# Substitutions in a minibinder against Beta-Ig-H3/fasciclin

The target was Beta-Ig-H3/fasciclin from *Truepera radiovictrix*.

Target sequence: MVGVEPTEPAFGTFSSALADEELADVRELLMQEGPYTVFVPGNAAFDAYFEARGITKEAFLASDEMPEIIRAHIALGKYNADTLLGNDTLTAENLNGDTLTISREGDDFYVNGVPVDGPVVEGTGNVKNGALHFLLGVIEP

Starting binder sequence: SSSSSISSPVLFFSFILVLLAEAKGPEAAEAEMERVIEKAPPSRRESWRRALRKFQELRERGMKSPERLFLAILREL

Here is the predicted structure of the unmutated complex.
């Protein structure tokens, strides 16, 4: 479409944030034994968050709040499909030390009321350090 | 478990490789992840090198979408 930038990847805003030098310690942590679970808001989720707050993506990425928001999306523990299906509601601790409430309604999952989008991404056999979920909204501290 | 448990964080290694490539370009991402491999325990190095090689191969064949790269690397693992 003429005059429109190419479509960004589904998690380009999250990528730009987590790639920031200020979060290098978080990137290193995620590559330890864990386990960890990462909840990744898609670009549309971030765009809605930016619109609601009257800020730009660039202002967010430069903000003092960006690292805290990213850390809020990373939980200690592995919360994969099996764990989620075994519980109607459970809690997890994120990297800020705050509680995330993970709930299920039928086949749908929510984190602090934010819907999970699609199936979990997790390691198979030889990859056991975590799970990754896409979200339809941004978890706020 | 006779195969020894491979506790390898390759899921997030691959995720971070792809997100860094998107944010900083593939050359910077590869350089950072090479340093990560160098510091890693020996038990992780082969799987992480395999993920990095798969990333390079897929990009050389023209795959540029970060989501597609991430999922394609995971299929190899």
């Amino acid at each position: 479409m003429v005059g429109v930038e190419p479509t960004e990847p589904a998690f380009g805003t999250f990528s730009s944030a987590l790639a920031d030098e200020e979060l290098a310690d978080v990137r290193e942590l995620l590559m330890q034994e864990g386990p960890y679970t990462v909840f990744v808001p898609g670009n549309a989720a971030f765009d809605a968050y930016f619109e609601a707050r009257g800020i730009t993506k660039e202002a967010f990425l430069a903000s003092d709040e960006m690292p805290e928001i990213i850390r809020a999306h990373i939980a200690l523990g592995k919360y994969n499909a099996d764990t989620l299906l075994g519980n109607d509601t459970l809690t997890a601790e994120n990297l800020n030390g705050d509680t995330l409430t993970i709930s299920r309604e039928g086949d749908d999952f929510y984190v602090n009321g934010v819907p999970v989008d699609g199936p979990v991404v997790e390691g198979t056999g030889n990859v056991k350090n975590g799970a990754l979920h896409f979200l339809l909204g941004v978890i706020e501290p | 478990s006779s195969s020894s448990s491979i506790s390898s964080p390759v899921l997030f290694f691959s995720f971070i490789l792809v997100l860094l490539a998107e944010a900083k370009g593939p050359e910077a991402a590869e350089a950072e992840m090479e340093r990560v491999i160098e510091k890693a325990p020996p038990s992780r190095r082969e799987s992480w090198r395999r993920a990095l090689r798969k990333f390079q191969e897929l990009r050389e064949r023209g795959m540029k979408s970060p989501e597609r790269l991430f999922l394609a690397i995971l299929r190899e693992l």

All structures and effects on binding described here were predicted by a model, and none was measured in the laboratory.

## Design 1: Leu11Gln and Lys24Leu

With Leu11Gln and Lys24Leu, the design ranked far worse than the starting binder, which remained the baseline. Both positions lay in the binder's first helix. Leu11 had rested against target Gly130 and Ala131, whereas the polar glutamine kept only Gly130. Replacing Lys24 removed a positive charge near target Arg27, but also a contact with target Ala19.

Elsewhere, binder Leu19 lost target Ala19, and binder Glu32 lost its salt bridge to Arg27. These losses may have outweighed any relief of charge repulsion.

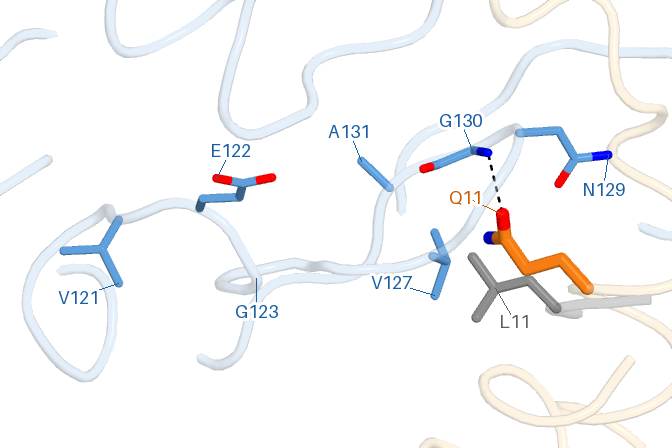
Leu11Gln, with the old side chain in gray, the new one in orange and target residues, including Gly130 and Ala131, in blue. These views use one predicted model apiece and draw its polar contacts as dashes; a bond that most other predictions lack is treated as absent in the text.

## Design 2: Val36Ala

Val36Ala was predicted to improve binding and was carried into the new baseline. In the second helix, valine had packed against target Met31, which alanine only grazed. Less contact does not by itself explain a gain. One possibility is that the branched valine crowded Met31, which several other binder side chains also touched. Alanine also generally suits a helix better than valine.

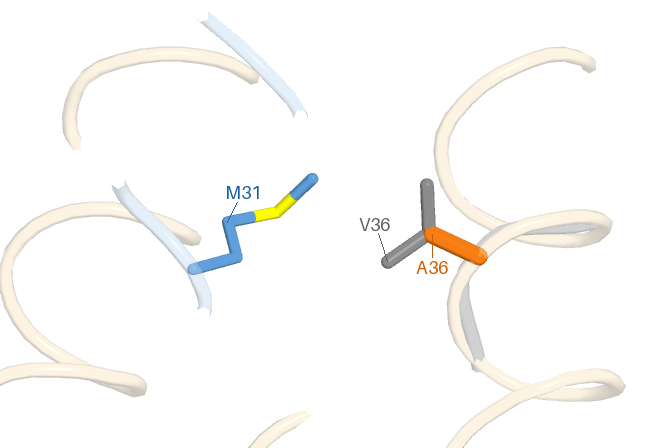
Val36Ala beside target Met31.

## Design 3: Phe12Val and Phe70His

Predicted affinity fell sharply with Phe12Val and Phe70His. In the baseline, Phe12 of the first helix lay against target Leu30, Tyr36 and Val38, while Phe70 of the fourth met target Leu132. The variant could not be placed reliably on the target, leaving its contacts unknown. Shrinking one hydrophobic side chain and making another more polar plausibly weakened the fit, though their effects could not be separated.

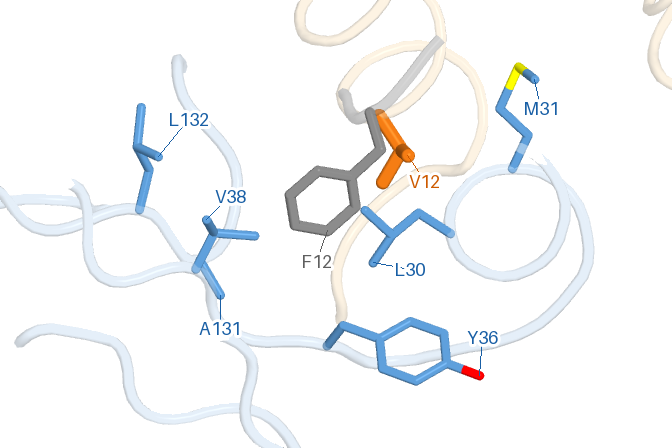
Phe12Val among target Leu30, Tyr36 and Val38.

## Design 4: Phe13Tyr

Phe13Tyr was predicted to be harmless, ranking about level with the baseline, and was not adopted. Either ring at this first-helix position packed against target Met31, and binder Leu71 picked up a contact with target Val121. Tyrosine is phenylalanine with an added hydroxyl, so the shared ring probably did the useful work.

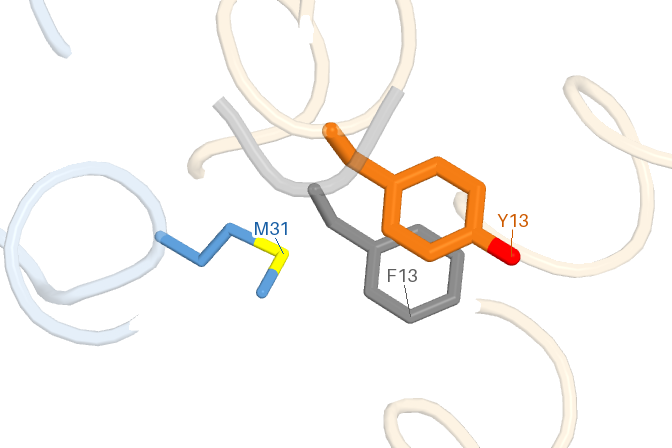
Phe13Tyr next to target Met31.

## Design 5: Ala36Ile

Ala36Ile ranked worse, so alanine stayed. Isoleucine restored packing against target Met31, and binder Leu71 gained target Val121, yet these additions brought no net benefit. Both valine and isoleucine had now ranked below alanine here. Both are bulkier and branch close to the backbone, which fits either crowding or a less favorable helix.

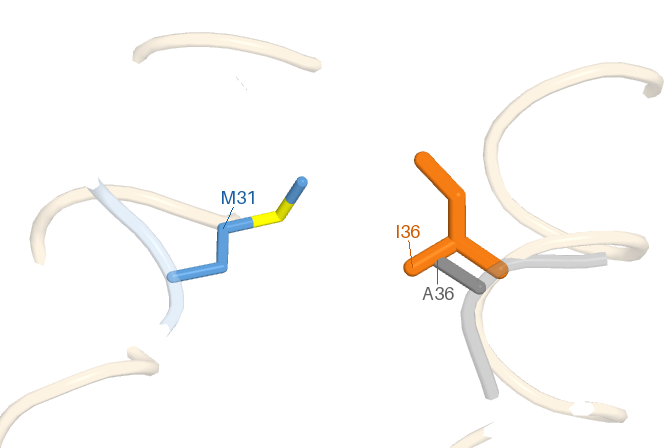
Ala36Ile with target Met31.

## Design 6: Phe13Trp

Predicted affinity was lower with Phe13Trp. Tryptophan still contacted target Met31, but binder Trp48 no longer did. Farther along the first helix, Glu22 lost target Ser15 while Leu19 gained target Phe14. The double ring may have displaced its neighbor from Met31 and nudged the helix, at a site that had room for phenylalanine or tyrosine.

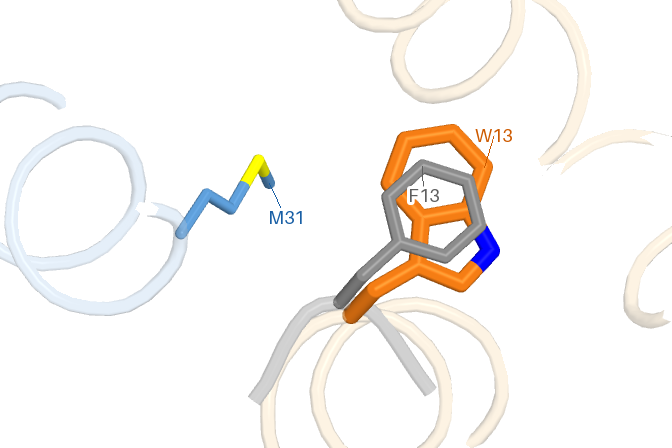
Phe13Trp alongside target Met31.

## Design 7: Phe12Thr

Phe12Thr alone was predicted to impair binding severely. Phenylalanine had spanned target Leu30, Tyr36 and Val38. Threonine kept only Leu30, adding a hydrogen bond to its backbone, and the binder shifted on the target. A short polar side chain apparently could not cover this hydrophobic patch, and the hydrogen bond did not compensate. Poor coverage may also have affected the similarly sized valine in design 3.

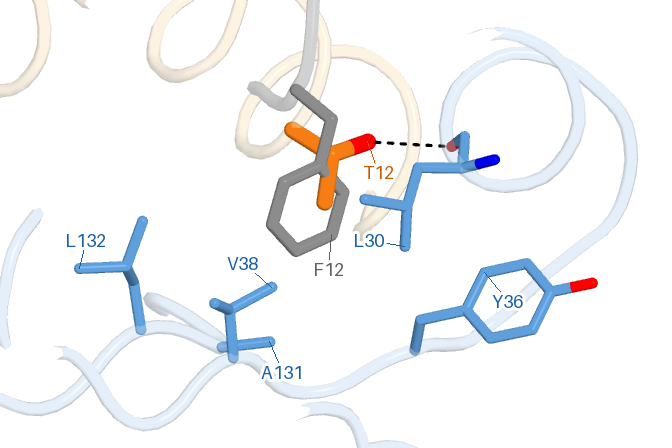
Phe12Thr facing target Leu30, Tyr36 and Val38.

## Design 8: Pro9Glu, Leu19Arg and Glu22Leu

The combination of Pro9Glu, Leu19Arg and Glu22Leu, all in the first helix, ranked far below the baseline. Binder Pro9 had only brushed target Met31, Gln32 and Glu33. Leu19 had sat against target Ser15, Leu18 and Ala19, and Glu22 against target Pro9 and Ser15. No trustworthy arrangement emerged for the variant. Putting a charged arginine on a largely nonpolar surface was a plausible cause, but it was not tested alone.

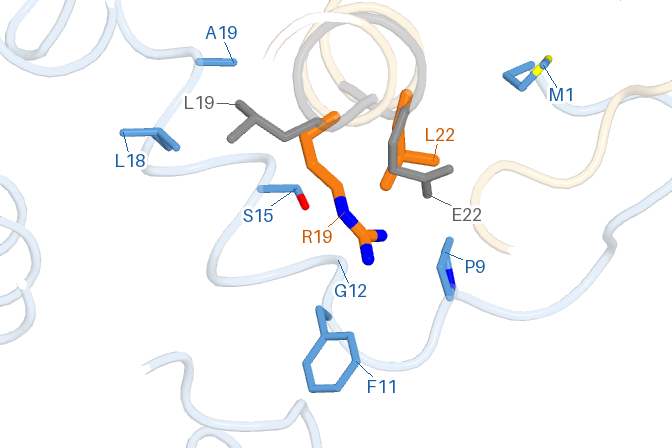
Leu19Arg and Glu22Leu near target Pro9, Ser15, Leu18 and Ala19.

## Design 9: Ser5Gln and Phe13Arg

Ser5Gln with Phe13Arg was predicted to be very harmful. Ser5, in the binder's opening loop, had made only a glancing contact with target Asn129, while Phe13 had covered target Met31. The variant's position on the target was uncertain. Methionine generally pairs well with aromatic rings, so exchanging the ring for a charge seemed the likelier problem, although Gln5 could have contributed.

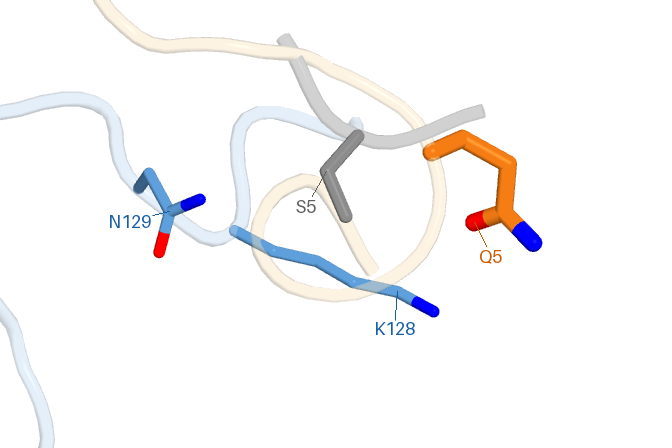
Ser5Gln near target Lys128 and Asn129, with the variant superimposed on the earlier design's pose.

## Design 10: Ser8Arg and Leu11Phe

Ser8Arg and Leu11Phe left predicted affinity about the same, and the baseline stood. Early in the first helix, Arg8 replaced serine's faint contacts with a salt bridge to target Glu33, plus packing and a backbone hydrogen bond with target Asn129. Leu11 had met only target Gly130, whereas phenylalanine also reached target Val121, Glu122, Gly123, Ala131 and Leu132.

Binder Leu19 and Glu22 gained contacts too, but binder Ile16, Pro66 and Phe70 lost target Met31, Pro9 and Leu132, respectively. The gains and losses may have cancelled.

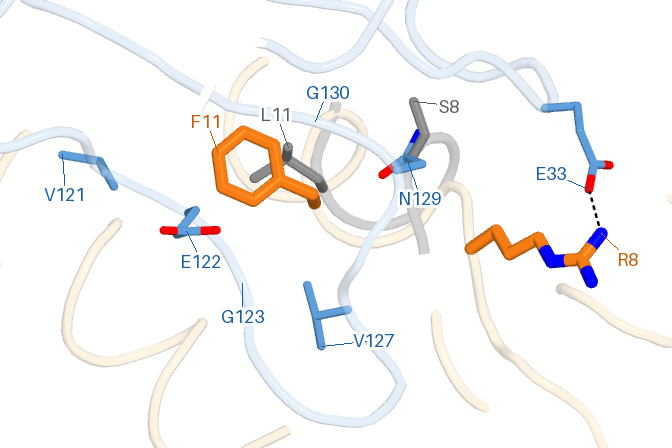
Leu11Phe and Ser8Arg with target Glu33, Val121, Asn129 and Gly130.

## Design 11: Phe13Leu and Phe70Met

Predicted affinity was far lower after Phe13Leu and Phe70Met. The original rings had contacted target Met31 and Leu132, respectively, and the modelled complex was too uncertain to show what their replacements did. Both new residues were hydrophobic, which suggested that ring shape or size mattered at one or both positions.

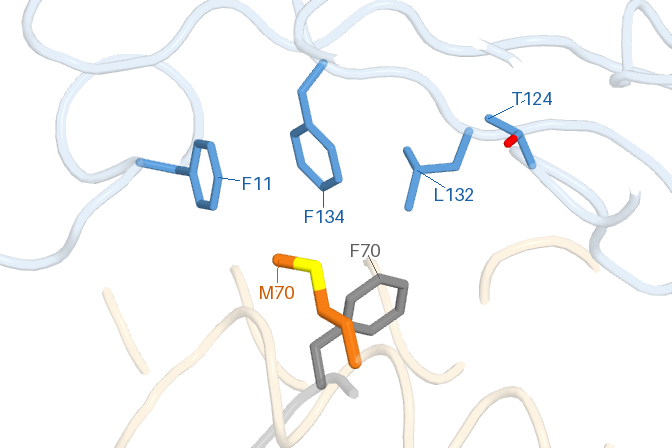
Phe70Met near target Phe11, Leu132 and Phe134.

## Design 12: Phe15Arg

Phe15Arg ranked far worse than the baseline. From the middle of the first helix, Phe15 had nestled among target Phe11, Phe14, Val40 and Leu132. With arginine, the binder found no dependable placement. Those target side chains are all nonpolar and offer no opposite charge, so the substitution probably both removed close packing and made the position costly to bury.

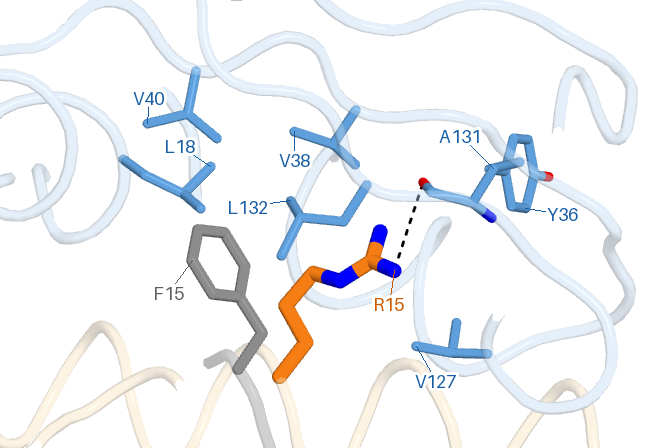
Phe15Arg with target Leu18, Val38, Val40 and Leu132.

## Design 13: Leu19Tyr and Glu32Tyr

Together, Leu19Tyr and Glu32Tyr were predicted to impair binding. Tyr19 kept target Ser15 but traded target Leu18 and Ala19 for target Phe11. In the second helix, Tyr32 offered target Arg27 a hydrogen bond in place of a salt bridge.

Binder Phe15 also exchanged target Phe11 for Leu18, while binder Leu20 and Glu22 lost target Arg27 and Ser15, respectively. Extra bulk at position 19, the missing charge at position 32, or both could have been responsible.

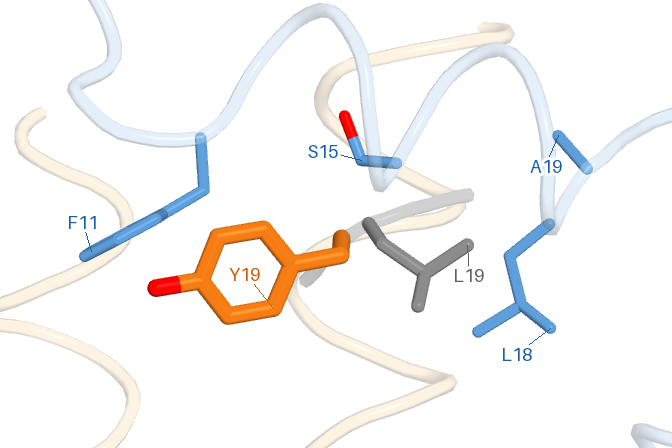
Leu19Tyr beside target Phe11, Ser15, Leu18 and Ala19.

## Design 14: Ile16Ala and Leu19Val

Ile16Ala and Leu19Val ranked about even with the baseline and were not kept. Ile16, in the first helix, had touched target Arg27 and Met31, while alanine made no lasting contact. Val19 preserved leucine's packing with target Ser15, Leu18 and Ala19. Binder Phe15 gained Leu18, and binder Lys24 lost Ala19. Despite lying in the interface, the bulk of Ile16 appeared dispensable, at least in this pairing.

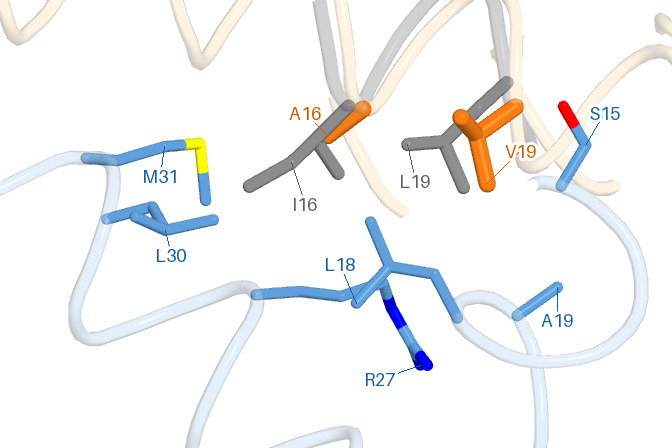
Leu19Val and Ile16Ala opposite target Ser15, Leu18, Ala19, Arg27 and Met31.

## Design 15: Glu22Ile, Met33Phe and Arg75Ser

With Glu22Ile, Met33Phe and Arg75Ser, predicted affinity fell steeply. Glu22 had lain against target Pro9 and Ser15, and second-helix Met33 against target Met31. Arg75, in the fourth helix, had no consistent target partner. The variant gave no reliable complex, so the cause stayed unresolved. Crowding around Met31 was one candidate, and losing a polar group beside Ser15 was another.

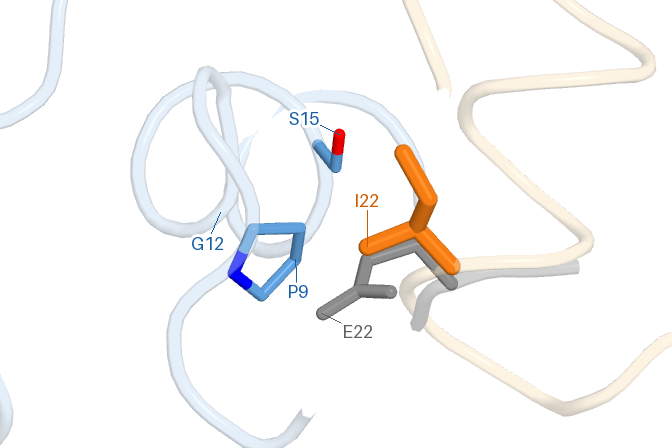
Glu22Ile near target Pro9, Gly12 and Ser15.

## Design 16: Ser5Tyr and Lys39Arg

The pair Ser5Tyr and Lys39Arg was predicted to be helpful and joined Val36Ala in the baseline. Tyr5, like serine, only skimmed target Asn129. In the second helix, Lys39 had lacked a stable partner, whereas arginine formed a salt bridge with target Glu28, perhaps through its longer reach and broader charged group.

Binder Ser8 also gained packing with target Pro35 and a hydrogen bond to the backbone of target Tyr36, while binder Arg44 hydrogen-bonded to target Gln32. The salt bridge offered the most direct explanation, but neither substitution was tested separately.

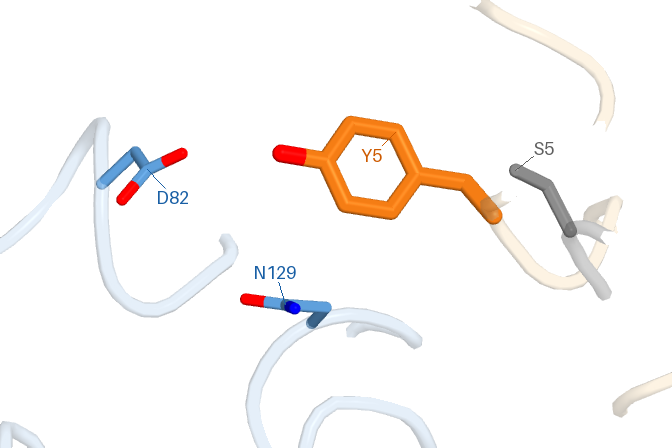
Ser5Tyr with target Asp82 and Asn129.

## Design 17: Leu11Phe, Phe12Met and Glu67Tyr

Predicted affinity rose with Leu11Phe, Phe12Met and Glu67Tyr, and all three were kept. Binder Phe11 added target Ala131 and Leu132 to leucine's contact with Gly130. Met12 retained target Leu30, Tyr36 and Val38, suggesting that this site needed hydrophobic reach, which threonine and valine lacked, more than a ring.

In the fourth helix, Glu67 had touched target Ala10 and Phe11, whereas tyrosine spread across target Glu8, Pro9, Phe11 and Phe134, a surface whose rings suit an aromatic partner. Binder Glu22 and Ser65 gained hydrogen bonds to target Ser15 and Glu8, respectively, although binder Ser8 lost its bond to Tyr36. No single substitution could be credited.

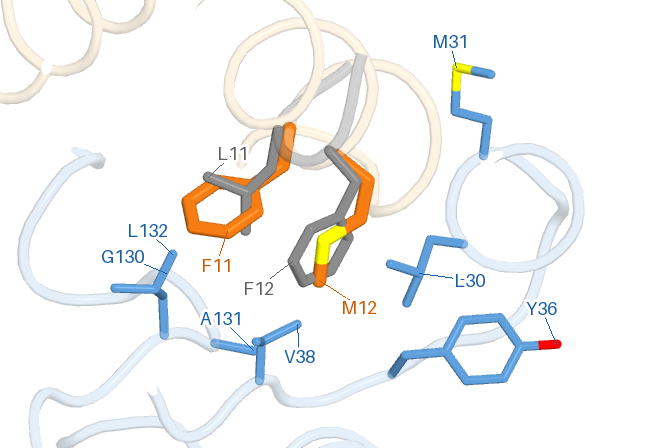
Phe12Met and Leu11Phe among target Leu30, Tyr36, Val38, Gly130, Ala131 and Leu132.

## The resulting binder

Design 17 was the best overall and ranked far better than the start, with a confidently predicted interface. It carried Ser5Tyr, Leu11Phe, Phe12Met, Val36Ala, Lys39Arg and Glu67Tyr.

Final binder sequence: SSSSYISSPVFMFSFILVLLAEAKGPEAAEAEMERAIERAPPSRRESWRRALRKFQELRERGMKSPYRLFLAILREL

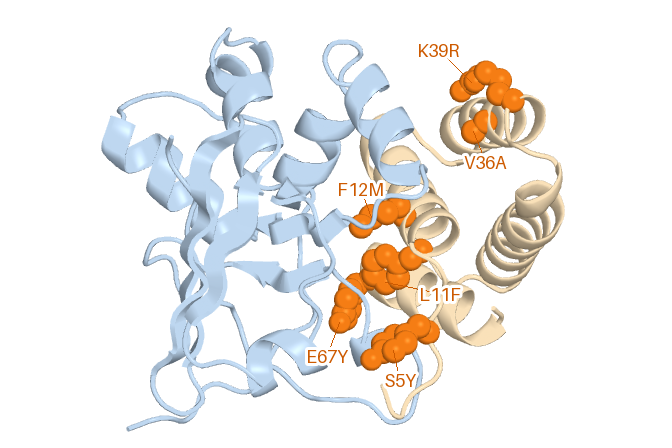
The whole final complex, with the target in pale blue, the binder in pale orange and side chains that differ from the start as orange spheres.

## What this target wants from a binder

The predictions favored a hydrophobic face on the binder's first helix. Its clearest anchors were phenylalanine or methionine at position 12, reaching target Leu30, Tyr36 and Val38, and phenylalanine at position 15, against target Phe11, Phe14 and Leu132. Leucine or phenylalanine fitted binder position 11, and leucine or valine position 19. Around target Met31, size appeared to matter: phenylalanine or tyrosine was preferred at binder position 13, and alanine at 36.

Around this core, the best design paired binder Glu32, Arg39, Arg44 and Arg68 with target Arg27, Glu28, Glu33 and Glu8, respectively, and laid binder Tyr67 against target Phe11 and Phe134. Their individual contributions were not isolated.

The predictions disfavored a short polar residue at binder position 12, arginine at 15, tryptophan at 13 and branched bulk at 36. Designs replacing binder Glu22 or Phe70 also ranked far worse, though always alongside other substitutions, so keeping both would be the cautious choice.